Q: The target is the heavy-metal-associated domain-containing protein from Bacteroidota.
Target sequence: MKTPLLKIFLLLTLFLYSCGSSNSTVEKTVKVWGNCEKCKTRIETAAKINGVSKAEWNMDSKLLKFKVDTSITTINAVLKSVAHAGHDNEVFFADDYAYSRLPESCQYERRAE
Starting antibody heavy and light variable domains, each numbered straight along its chain: VH: QVQLQQSGSEMARPGASVKLPCKASGDRVMRQQMHWVKQRHGHGPEWIGNINHRYDETNYAEKFKNKVTLTVDRSSRTVYMHLSRLTSEDSAVYYCTRLDYKRKHIYWGQGTSLTVSS VL: DILMTQTPLSLPVSLGDQASISCRSSQNLLDDNGNRMVEWYLQRPGQSPKLLIYKASNRASGVPDRFSGSGSGTDFTLKISRVEAEDLGIYYCFQRLEPLLTFGGGTKLEIK

Predicted complex (target, then binder):
């Protein structure tokens, strides 16, 4: 009687496949300070860390929309990367060093407070 | 204007630890990075590291990673540099510094002279 | 880390002489905006360093025009056209291209 052992093995195999499936992608919209097309490129590039599939920053609305796989990274890791590139956002202030090196035309008015 | 106040001198024994304060004053000073610089007598200054006051993010020069810890007390607007396992080579003047964002240059504290001797 | 090498270590002068101090970096200091990211400081005894020159050639506010900075790539020079007594002290170059700030070893400008 080998059939019961094969069924148990198949059930364990199917269980392992099923346990690995989940939707971990989150879409987020956050205000990011900037004023120019070069800012758009810089912000979007900084936001596209490992685990981010899309990042779009709108110069008029100042909104960054991005998709993040939370099994790989976090929303705060994305926004910290943007801050390190010189761009204040709702969560983090930019590094002073990085901001000071922005093109003069891209030195936007910093986040208040 | 931004001002950085440091203790004038500190003394310690070999093997001990010391905590050097840098008190920042001025508008919005706690939103910017504070840098620390070591200057031994007869030597050039060495960058130690920095701390971002807002979220306690720190960066250290490789030489200092196992010697120095930077912390901030936001209520007193004071950054502390903790030095451990002191030796005579830690005897130096220690400056805290801050970038003047508008003028794009660095402000320096007056420095703390640390003497490590038995 | 960007290494900054400064020469000479000591520069004895007479008042009124021209002085020239050299600084060499381990890599090019040009940033994405075309700025040469080197600064020069003067440190007088018992004082913190004071800014003289930023972005290689720009004098800070209140710095006399006898101070001038030049250079490009990895080689930078500070010149003092006529040394005055207030110019004595230790001069440092340092880079601001990377957030890990690094300094030259210093040049002591002193009377012969």
């Amino acid at each position: 009687m080998k059939t019961p052992l094969l069924k148990i093995f198949l059930l364990l195999t199917l269980f392992l496949y099923s346990c690995g499936s989940s939707n971990s992608t989150v879409e987020k919209t956050v205000k990011v300070w900037g004023n120019c097309e070069k800012c758009k490129t810089r912000i979007e590039t900084a936001a596209k860390i490992n685990g981010v599939s899309k990042a779009e920053w709108n110069m008029d609305s100042k909104l960054l929309k991005f998709k993040v796989d939370t099994s790989i990274t976090t929303i705060n890791a994305v926004l910290k990367s943007v801050a390190h590139a010189g761009h204040d956002n709702e969560v983090f202030f930019a590094d002073d060093y990085a901001y000071s090196r922005l093109p003069e035309s891209c030195q936007y008015e910093r986040r208040a407070e | 204007q931004v001002q950085l106040q440091q203790s004038g001198s500190e003394m310690a024994r070999p093997g001990a630890s010391v905590k050097l304060p840098c008190k920042a004053s001025g508008d919005r000073v706690m939103r910017q990075q504070m840098h620390w610089v070591k200057q031994r007598h007869g030597h050039g200054p060495e960058w130690i590291g920095n701390i971002n006051h807002r979220y306690d993010e720190t960066n250290y020069a490789e030489k200092f990673k196992n010697k120095v810890t930077l912390t901030v007390d936001r209520s007193s607007r004071t950054v502390y540099m903790h030095l451990s396992r002191l030796t005579s080579e830690d005897s130096a003047v220690y400056y805290c510094t801050r970038l003047d964002y508008k003028r794009k240059h660095i402000y320096w504290g007056q420095g703390t002279s640390l003497t490590v001797s038995s | 880390d960007i290494l900054m090498t400064q020469t000479p270590l000591s520069l004895p002068v007479s008042l009124g002489d021209q002085a020239s101090i050299s600084c060499r970096s381990s890599q090019n200091l040009l940033d994405d905006n075309g700025n040469r990211m080197v600064e020069w400081y003067l440190q007088r005894p018992g004082q913190s360093p004071k800014l003289l020159i930023y972005k290689a050639s720009n004098r800070a506010s209140g710095v006399p025009d006898r101070f001038s900075g030049s250079g490009s790539g990895t080689d930078f020079t500070l010149k003092i056209s006529r040394v005055e007594a207030e110019d004595l002290g230790i001069y440092y170059c340092f880079q601001r291209l990377e957030p890990l700030l690094t300094f030259g070893g210093g040049t002591k400008l002193e009377i012969k």
Structures and outcomes alike are computed, not measured: each binding label rests on how the interface rates in a predicted structure. Take H:R28V first. What does this edit do?

A: The variant ranks level with the starting design, by the model. H:R28 sits in CDR-H1, and the edit swaps a long, positively charged side chain for a small greasy one. Neither version docks in a way the model trusts, so no contact can be assigned before or after, and the result stays unexplained. The reference remains the starting design.

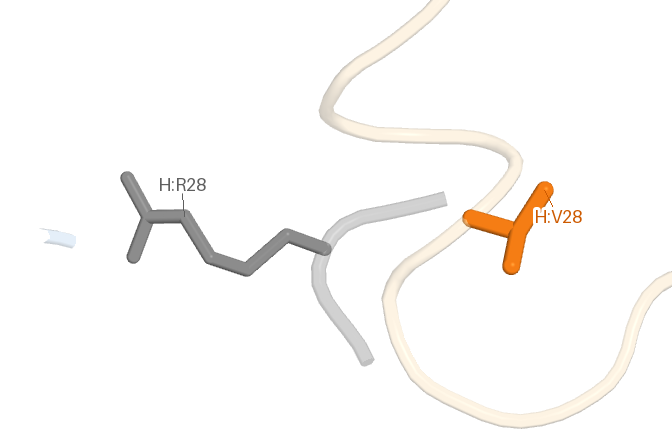
H:R28V, old side chain gray and new one orange, with the old binder laid onto the new pose; target residues would be blue, but none is close enough to be drawn. Dashes in these pictures mark polar contacts in a single prediction; the text follows the consensus of the predictions, so the two can differ.

Q: H:Q32E, also in CDR-H1, adds a negative charge at nearly the same size. How does it fare against the reference?

A: There is no real change in predicted binding. Glutamine is neutral and glutamate is acidic, so the edit would matter most beside a charged target residue. The model gives no reliable placement for either side chain, so whether H:E32 meets one is unknown. The reference stays as it was.

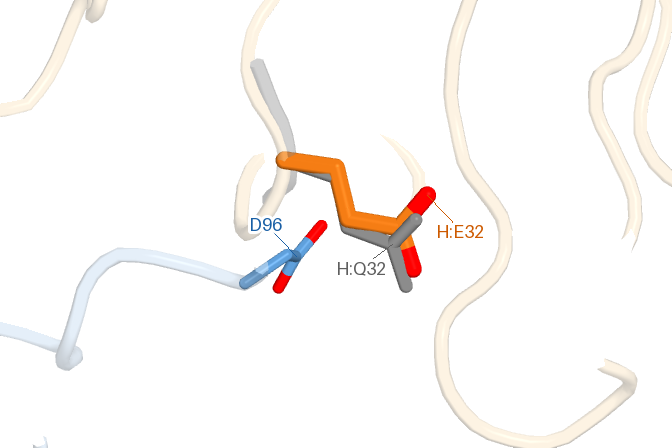
H:Q32E, with target D96 drawn.

Q: Now two light-chain edits together: L:N33L in CDR-L1 and L:E98Q in CDR-L3. What happens?

A: The pair is about as likely to bind as the reference, by the model. L:N33L trades a polar amide for a greasy side chain, while L:E98Q removes a negative charge. With no dependable docking on either side of the comparison, the contacts cannot say whether the edits are neutral or offset each other. Neither is kept.

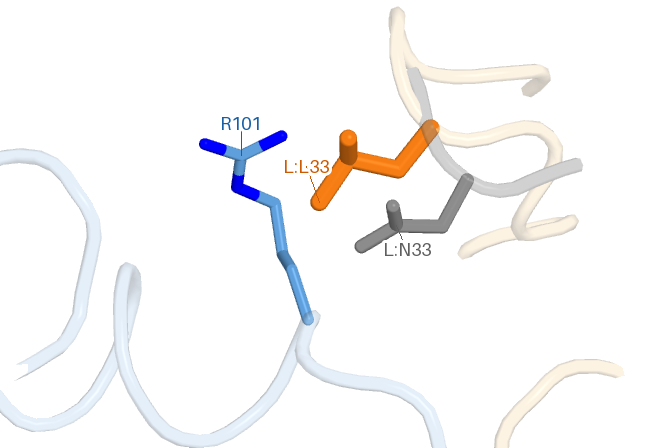
L:N33L near target R101, with the old binder laid onto the new pose.

Q: Keep L:E98Q but put histidine at the other position: L:N33H with L:E98Q. Does that differ?

A: Yes, this variant is predicted to bind worse than the reference. It differs from the previous variant only at L:33, so with Q98 present, histidine looks less suitable there than leucine. The poses are too uncertain to show why. The reference is unchanged.

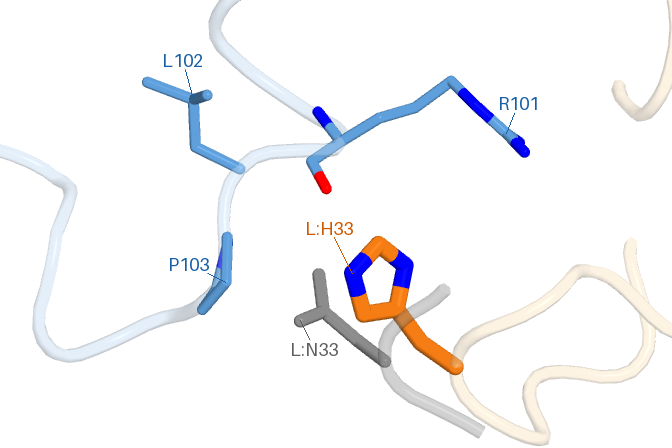
L:N33H, with target R101, L102 and P103 drawn.

Q: Three edits next: H:R31I in CDR-H1, H:Y101H in CDR-H3 and L:N33I in CDR-L1. Where does that variant rank?

A: It ranks lower than the reference. One edit removes a positive charge, another replaces a large phenol ring with a smaller imidazole, and the third replaces a polar amide with a greasy branched chain. Any of them could be responsible; they are not separated, and no trusted contacts exist to compare. All three are dropped.

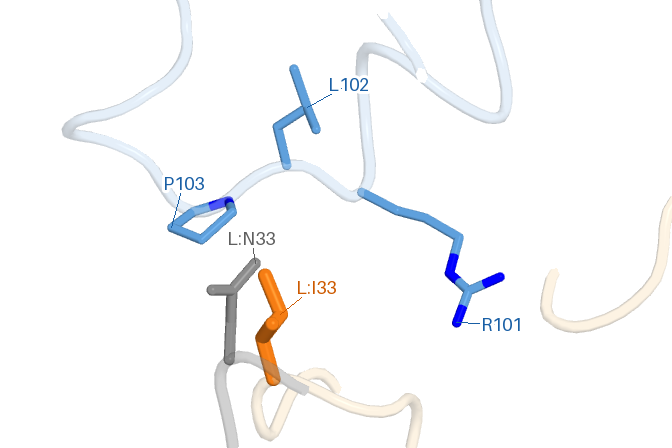
L:N33I, with target R101, L102 and P103 drawn.

Q: H:R54Y, in CDR-H2, exchanges a positive charge for an aromatic ring. What is the outcome?

A: Predicted binding is essentially unchanged. Tyrosine could stack on greasy or aromatic target residues, but the model does not settle on a docking for either version, so that remains only a possibility. The reference still carries R54.

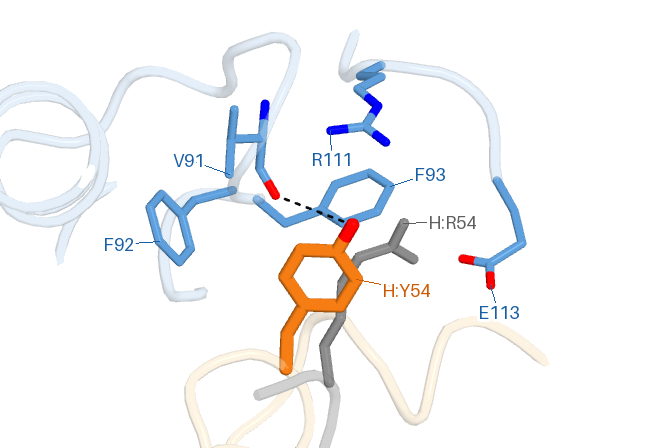
H:R54Y, with target V91, F92, F93, R111 and E113 drawn.

Q: Two edits in CDR-L3: L:L97Y and L:P99M. One adds a ring, the other a flexible greasy chain. What do they do?

A: Together they leave the variant level with the reference, by the model. Neither the old pair nor the new one has a confidently placed partner on the target, so the contacts offer no explanation. Neither edit is carried forward.

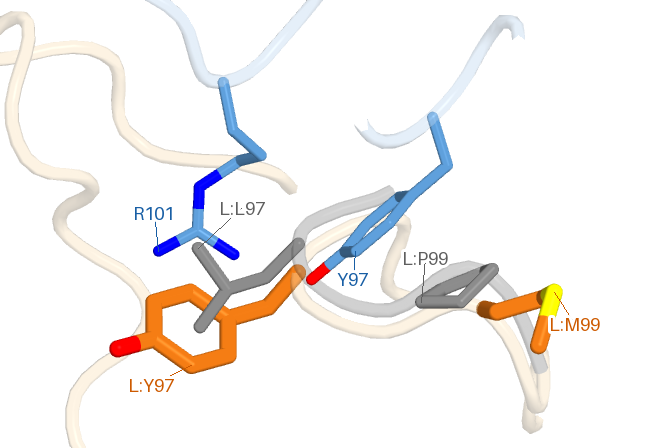
L:L97Y and L:P99M, with target Y97 and R101 drawn and the old binder laid onto the new pose.

Q: H:K104F in CDR-H3 comes with L:L97F in CDR-L3. Both introduce phenylalanine. How does the pair compare?

A: It shows a very large predicted gain, and the model now has a docking it trusts. The backbone of L:F97 hydrogen-bonds to target Y97 and R101, and its ring lies against R101. H:F104 has no lasting contact with the target. A flat ring can suit the side of an arginine, which may help at L:97, but the edits came together and the share of each is unknown. Both carry forward into the new reference.

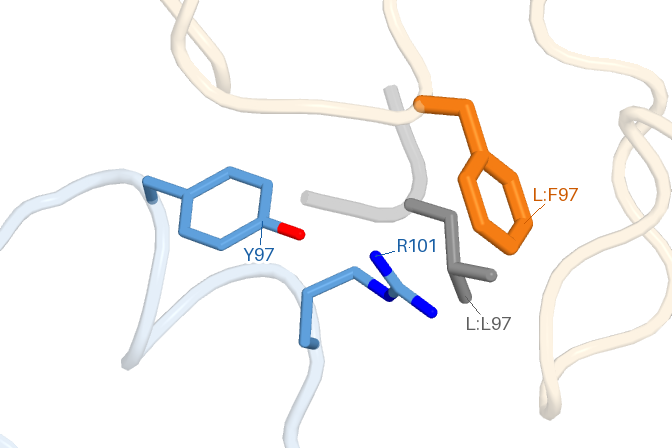
L:L97F, with target Y97 and R101 drawn.

Q: From that reference, try H:D27R in CDR-H1, H:R54K in CDR-H2 and H:Y101L in CDR-H3. What follows?

A: The variant is far less likely to bind, by the model, and the trusted docking disappears. In the reference, H:D27 only grazes target E113, H:R54 rests on F93 but sits near the like-charged R111, and H:Y101 lies against D96, Y97 and S100. Losing that tyrosine ring is a plausible cost, though the three edits cannot be told apart. The reference keeps all three original residues.

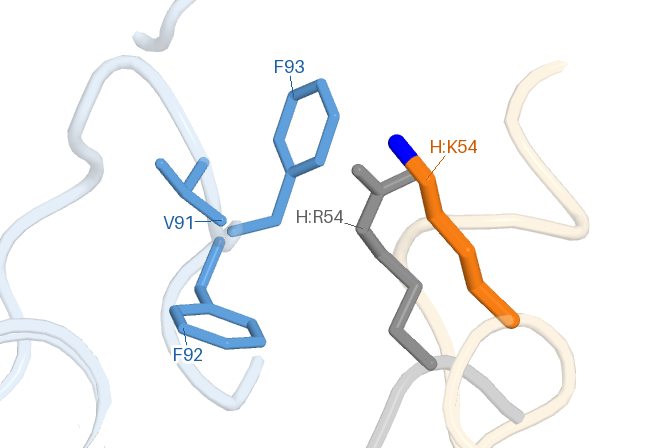
H:R54K, laid onto the earlier design's pose, with target V91, F92 and F93 drawn.

Q: H:R31K in CDR-H1, H:Y101G in CDR-H3 and L:F97I in CDR-L3 are made together. Is the charge kept at H:31 enough?

A: Not in this combination: predicted binding is far weaker, again without a reliable pose. In the reference, H:R31 forms a salt bridge with target E113 and touches F93, despite the nearby positive charge of R110. H:Y101 covers D96, Y97 and S100, and L:F97 meets Y97 and R101. The variant strips away two aromatic side chains at once, a likely but unproven cause. None of the edits is kept.

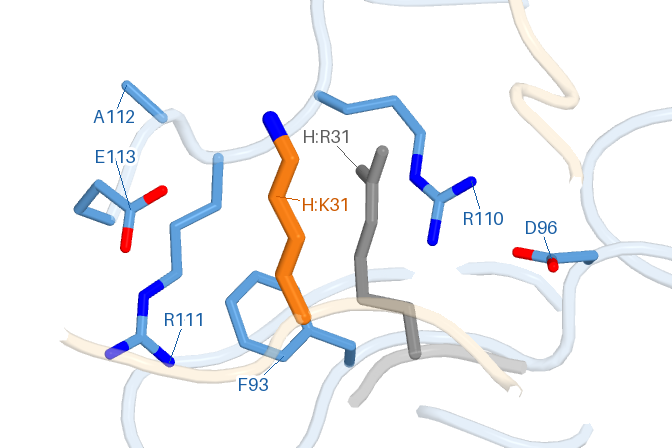
H:R31K, with target F93, D96, R110, R111, A112 and E113 drawn.

Q: H:R54Q is a single edit, replacing the charge in CDR-H2 with a neutral amide. What does it do?

A: The variant is predicted to bind better. H:R54 rests on target F93 with R111's like charge close by. H:Q54 touches both F92 and F93, and its side chain hydrogen-bonds to the backbone of F93. Nearby, H:R31 gains a salt bridge and a backbone-to-backbone hydrogen bond with D96. Relief from charge repulsion probably helps. Q54 joins the reference.

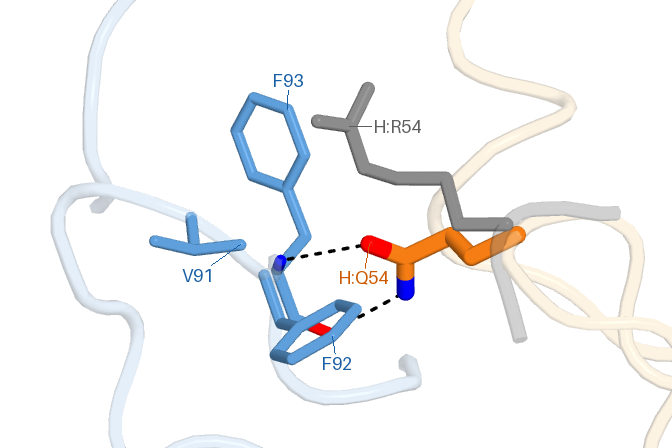
H:R54Q, with target V91, F92 and F93 drawn.

Q: H:M30L, in CDR-H1, swaps one greasy side chain for another. Does so mild an edit register?

A: It does, as a predicted gain. Yet H:M30 only brushes target F93, and H:L30 has no lasting contact at all. Elsewhere, H:Y55 gains a side-chain hydrogen bond to the backbone of D95, while H:R31 loses its salt bridge with D96. These mixed changes do not clearly explain the result. L30 is carried forward.

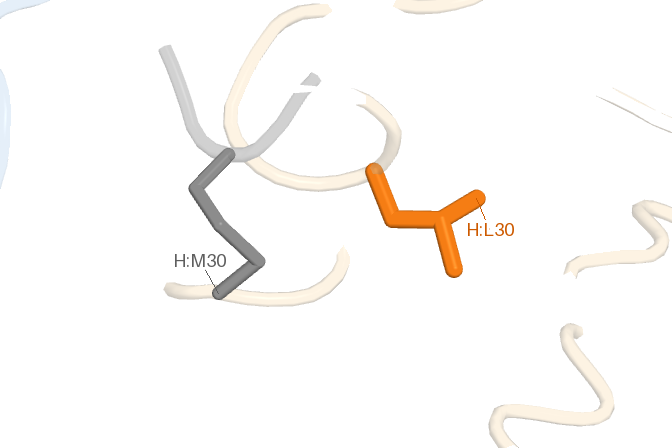
H:M30L, with the old binder laid onto the new pose and no target residue close enough to be drawn.

Q: L:M37F, in CDR-L1, puts a ring where the reference has a flexible chain. How does it rank?

A: Far lower than the reference. That is not what the local contacts suggest: L:M37 has no steady partner, whereas L:F37 lies against target R101, and L:D31 gains a salt bridge with the same arginine. The hydrogen bond from H:Y55 to the backbone of D95 is lost, but whether that accounts for so large a drop is unclear. M37 stays.

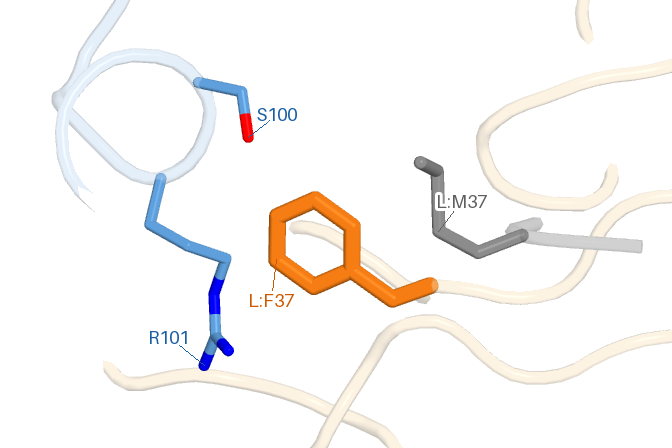
L:M37F, with target S100 and R101 drawn.

Q: L:M37F again, now with H:Q33L in CDR-H1 and L:P99M in CDR-L3. Does the company change anything?

A: The variant still shows a very large predicted loss. H:L33 gains contact with target D95, and L:M99 touches Y97 just as L:P99 does. L:F37 again meets R101. Against that, H:Y55 loses its contact with A83 and its bond to D95's backbone, and L:N33 loses a bond to E104's backbone. Since L:M37F alone gives a similar fall, it may dominate here too. The reference is unchanged.

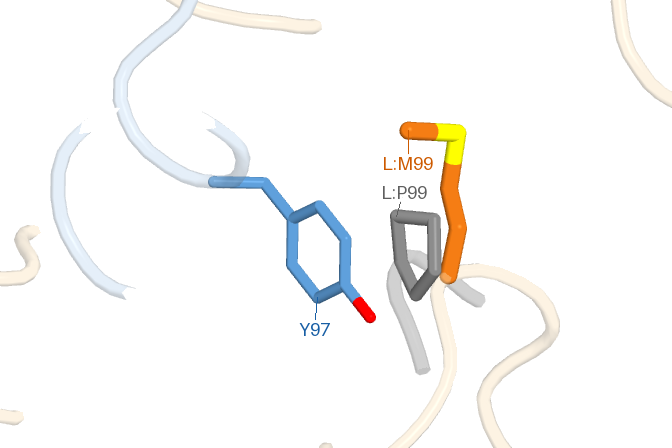
L:P99M, with target Y97 drawn.

Q: Consider H:R28L in CDR-H1 with H:Y55S and H:E57L in CDR-H2. What becomes of the interface?

A: This variant is predicted to bind far worse. In the reference, H:R28 has a salt bridge with target D96, H:Y55 lies against K80, A83, H84 and F92 and bonds to the backbones of F93 and D95, and H:E57 hydrogen-bonds to H84. Afterwards, H:L28 has no steady partner, H:S55 just reaches K80, and H:L57 keeps only nonpolar contact with H84. The lost ring at H:55 is a likely contributor, but the edits are not isolated. All three are rejected.

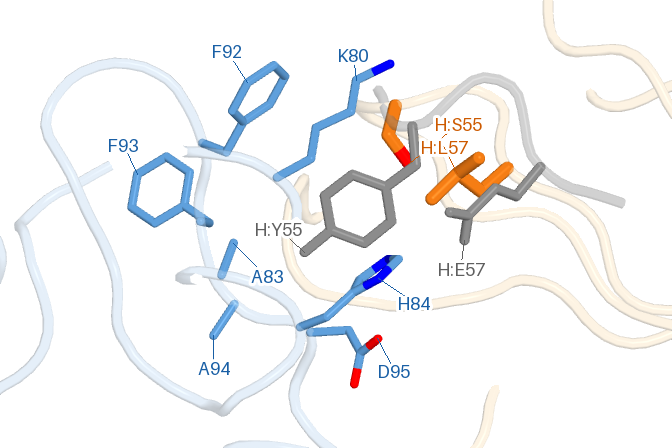
H:Y55S and H:E57L, with target K80, A83, H84, F92, F93, A94 and D95 drawn.

Q: H:Y55F keeps the ring but drops the hydroxyl, alongside H:Q33L and L:P99M. Where does this variant land?

A: It ranks higher than the reference. H:F55 still lies against target K80, H84 and F92, though the hydrogen bonds to K80 and to the backbones of F93 and D95 are gone. H:L33 now touches D95, L:M99 keeps the contact with Y97, and salt bridges appear from H:R31 to D96 and from H:E57 to K80. The new charge pairs may offset the lost bonds; no single edit can take the credit. All three carry forward.

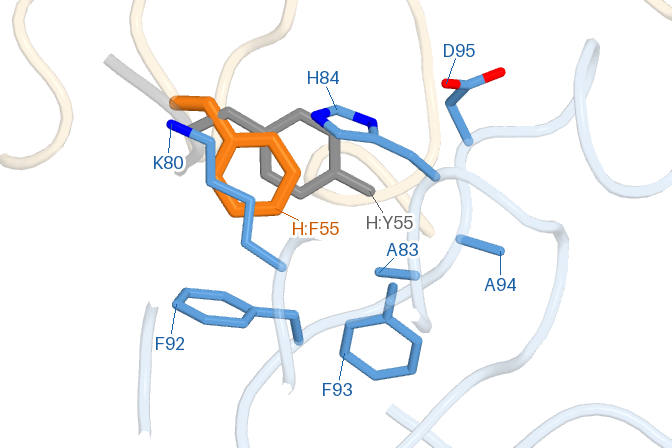
H:Y55F, with target K80, A83, H84, F92, F93, A94 and D95 drawn.

Q: Which design is best overall, and how does it compare with the start?

A: The variant just described is the overall best, ranking far above the starting design by prediction, with a docking the model trusts.
Final heavy and light variable domains: VH: QVQLQQSGSEMARPGASVKLPCKASGDRVLRQLMHWVKQRHGHGPEWIGNINHQFDETNYAEKFKNKVTLTVDRSSRTVYMHLSRLTSEDSAVYYCTRLDYKRFHIYWGQGTSLTVSS VL: DILMTQTPLSLPVSLGDQASISCRSSQNLLDDNGNRMVEWYLQRPGQSPKLLIYKASNRASGVPDRFSGSGSGTDFTLKISRVEAEDLGIYYCFQRFEMLLTFGGGTKLEIK

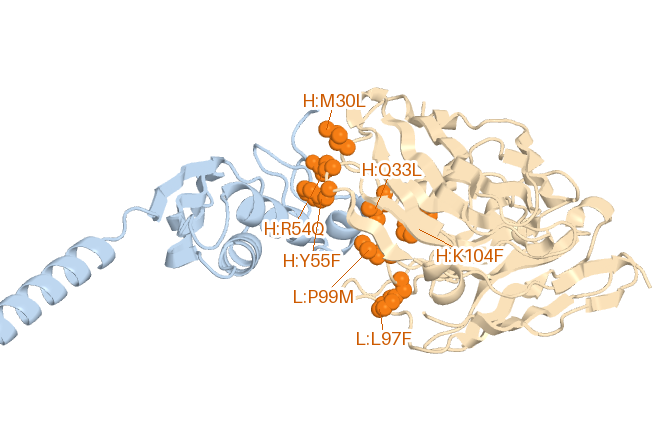
The whole final complex, target pale blue and binder pale orange, with side chains that differ from the start shown as orange spheres.

Q: What, then, does this target want from a binder?

A: The predictions favor an aromatic ring at H:55 over target K80, H84 and F92, with an acid at H:57 to pair with K80 and reach H84. At H:54 they favor a neutral, polar glutamine, which meets F92 and F93 without adding positive charge near R111.

At H:31, arginine pairs with D96; isoleucine and lysine appear only in losing combinations. H:Y101 is worth keeping against D96, Y97 and S100, since histidine, leucine and glycine all appear in variants that rank lower, though never alone. Leucine suits H:30, for reasons the contacts leave open, and is accepted at H:33 beside D95.

On the light chain, phenylalanine at L:97 accompanies the largest gain, its backbone bonding to Y97 and R101. Tyrosine there, in a different pairing, brings no gain, so a ring alone may not be enough. L:N33 bonds to the backbones of L102 and E104 in the final design; histidine looks poorer, while leucine ranks level in an early, unreliable pose. Methionine is tolerated at L:99 against Y97.

The clearest thing to avoid is phenylalanine at L:37, which loses heavily even alone, despite its new contact with R101. Added contacts do not guarantee stronger predicted binding.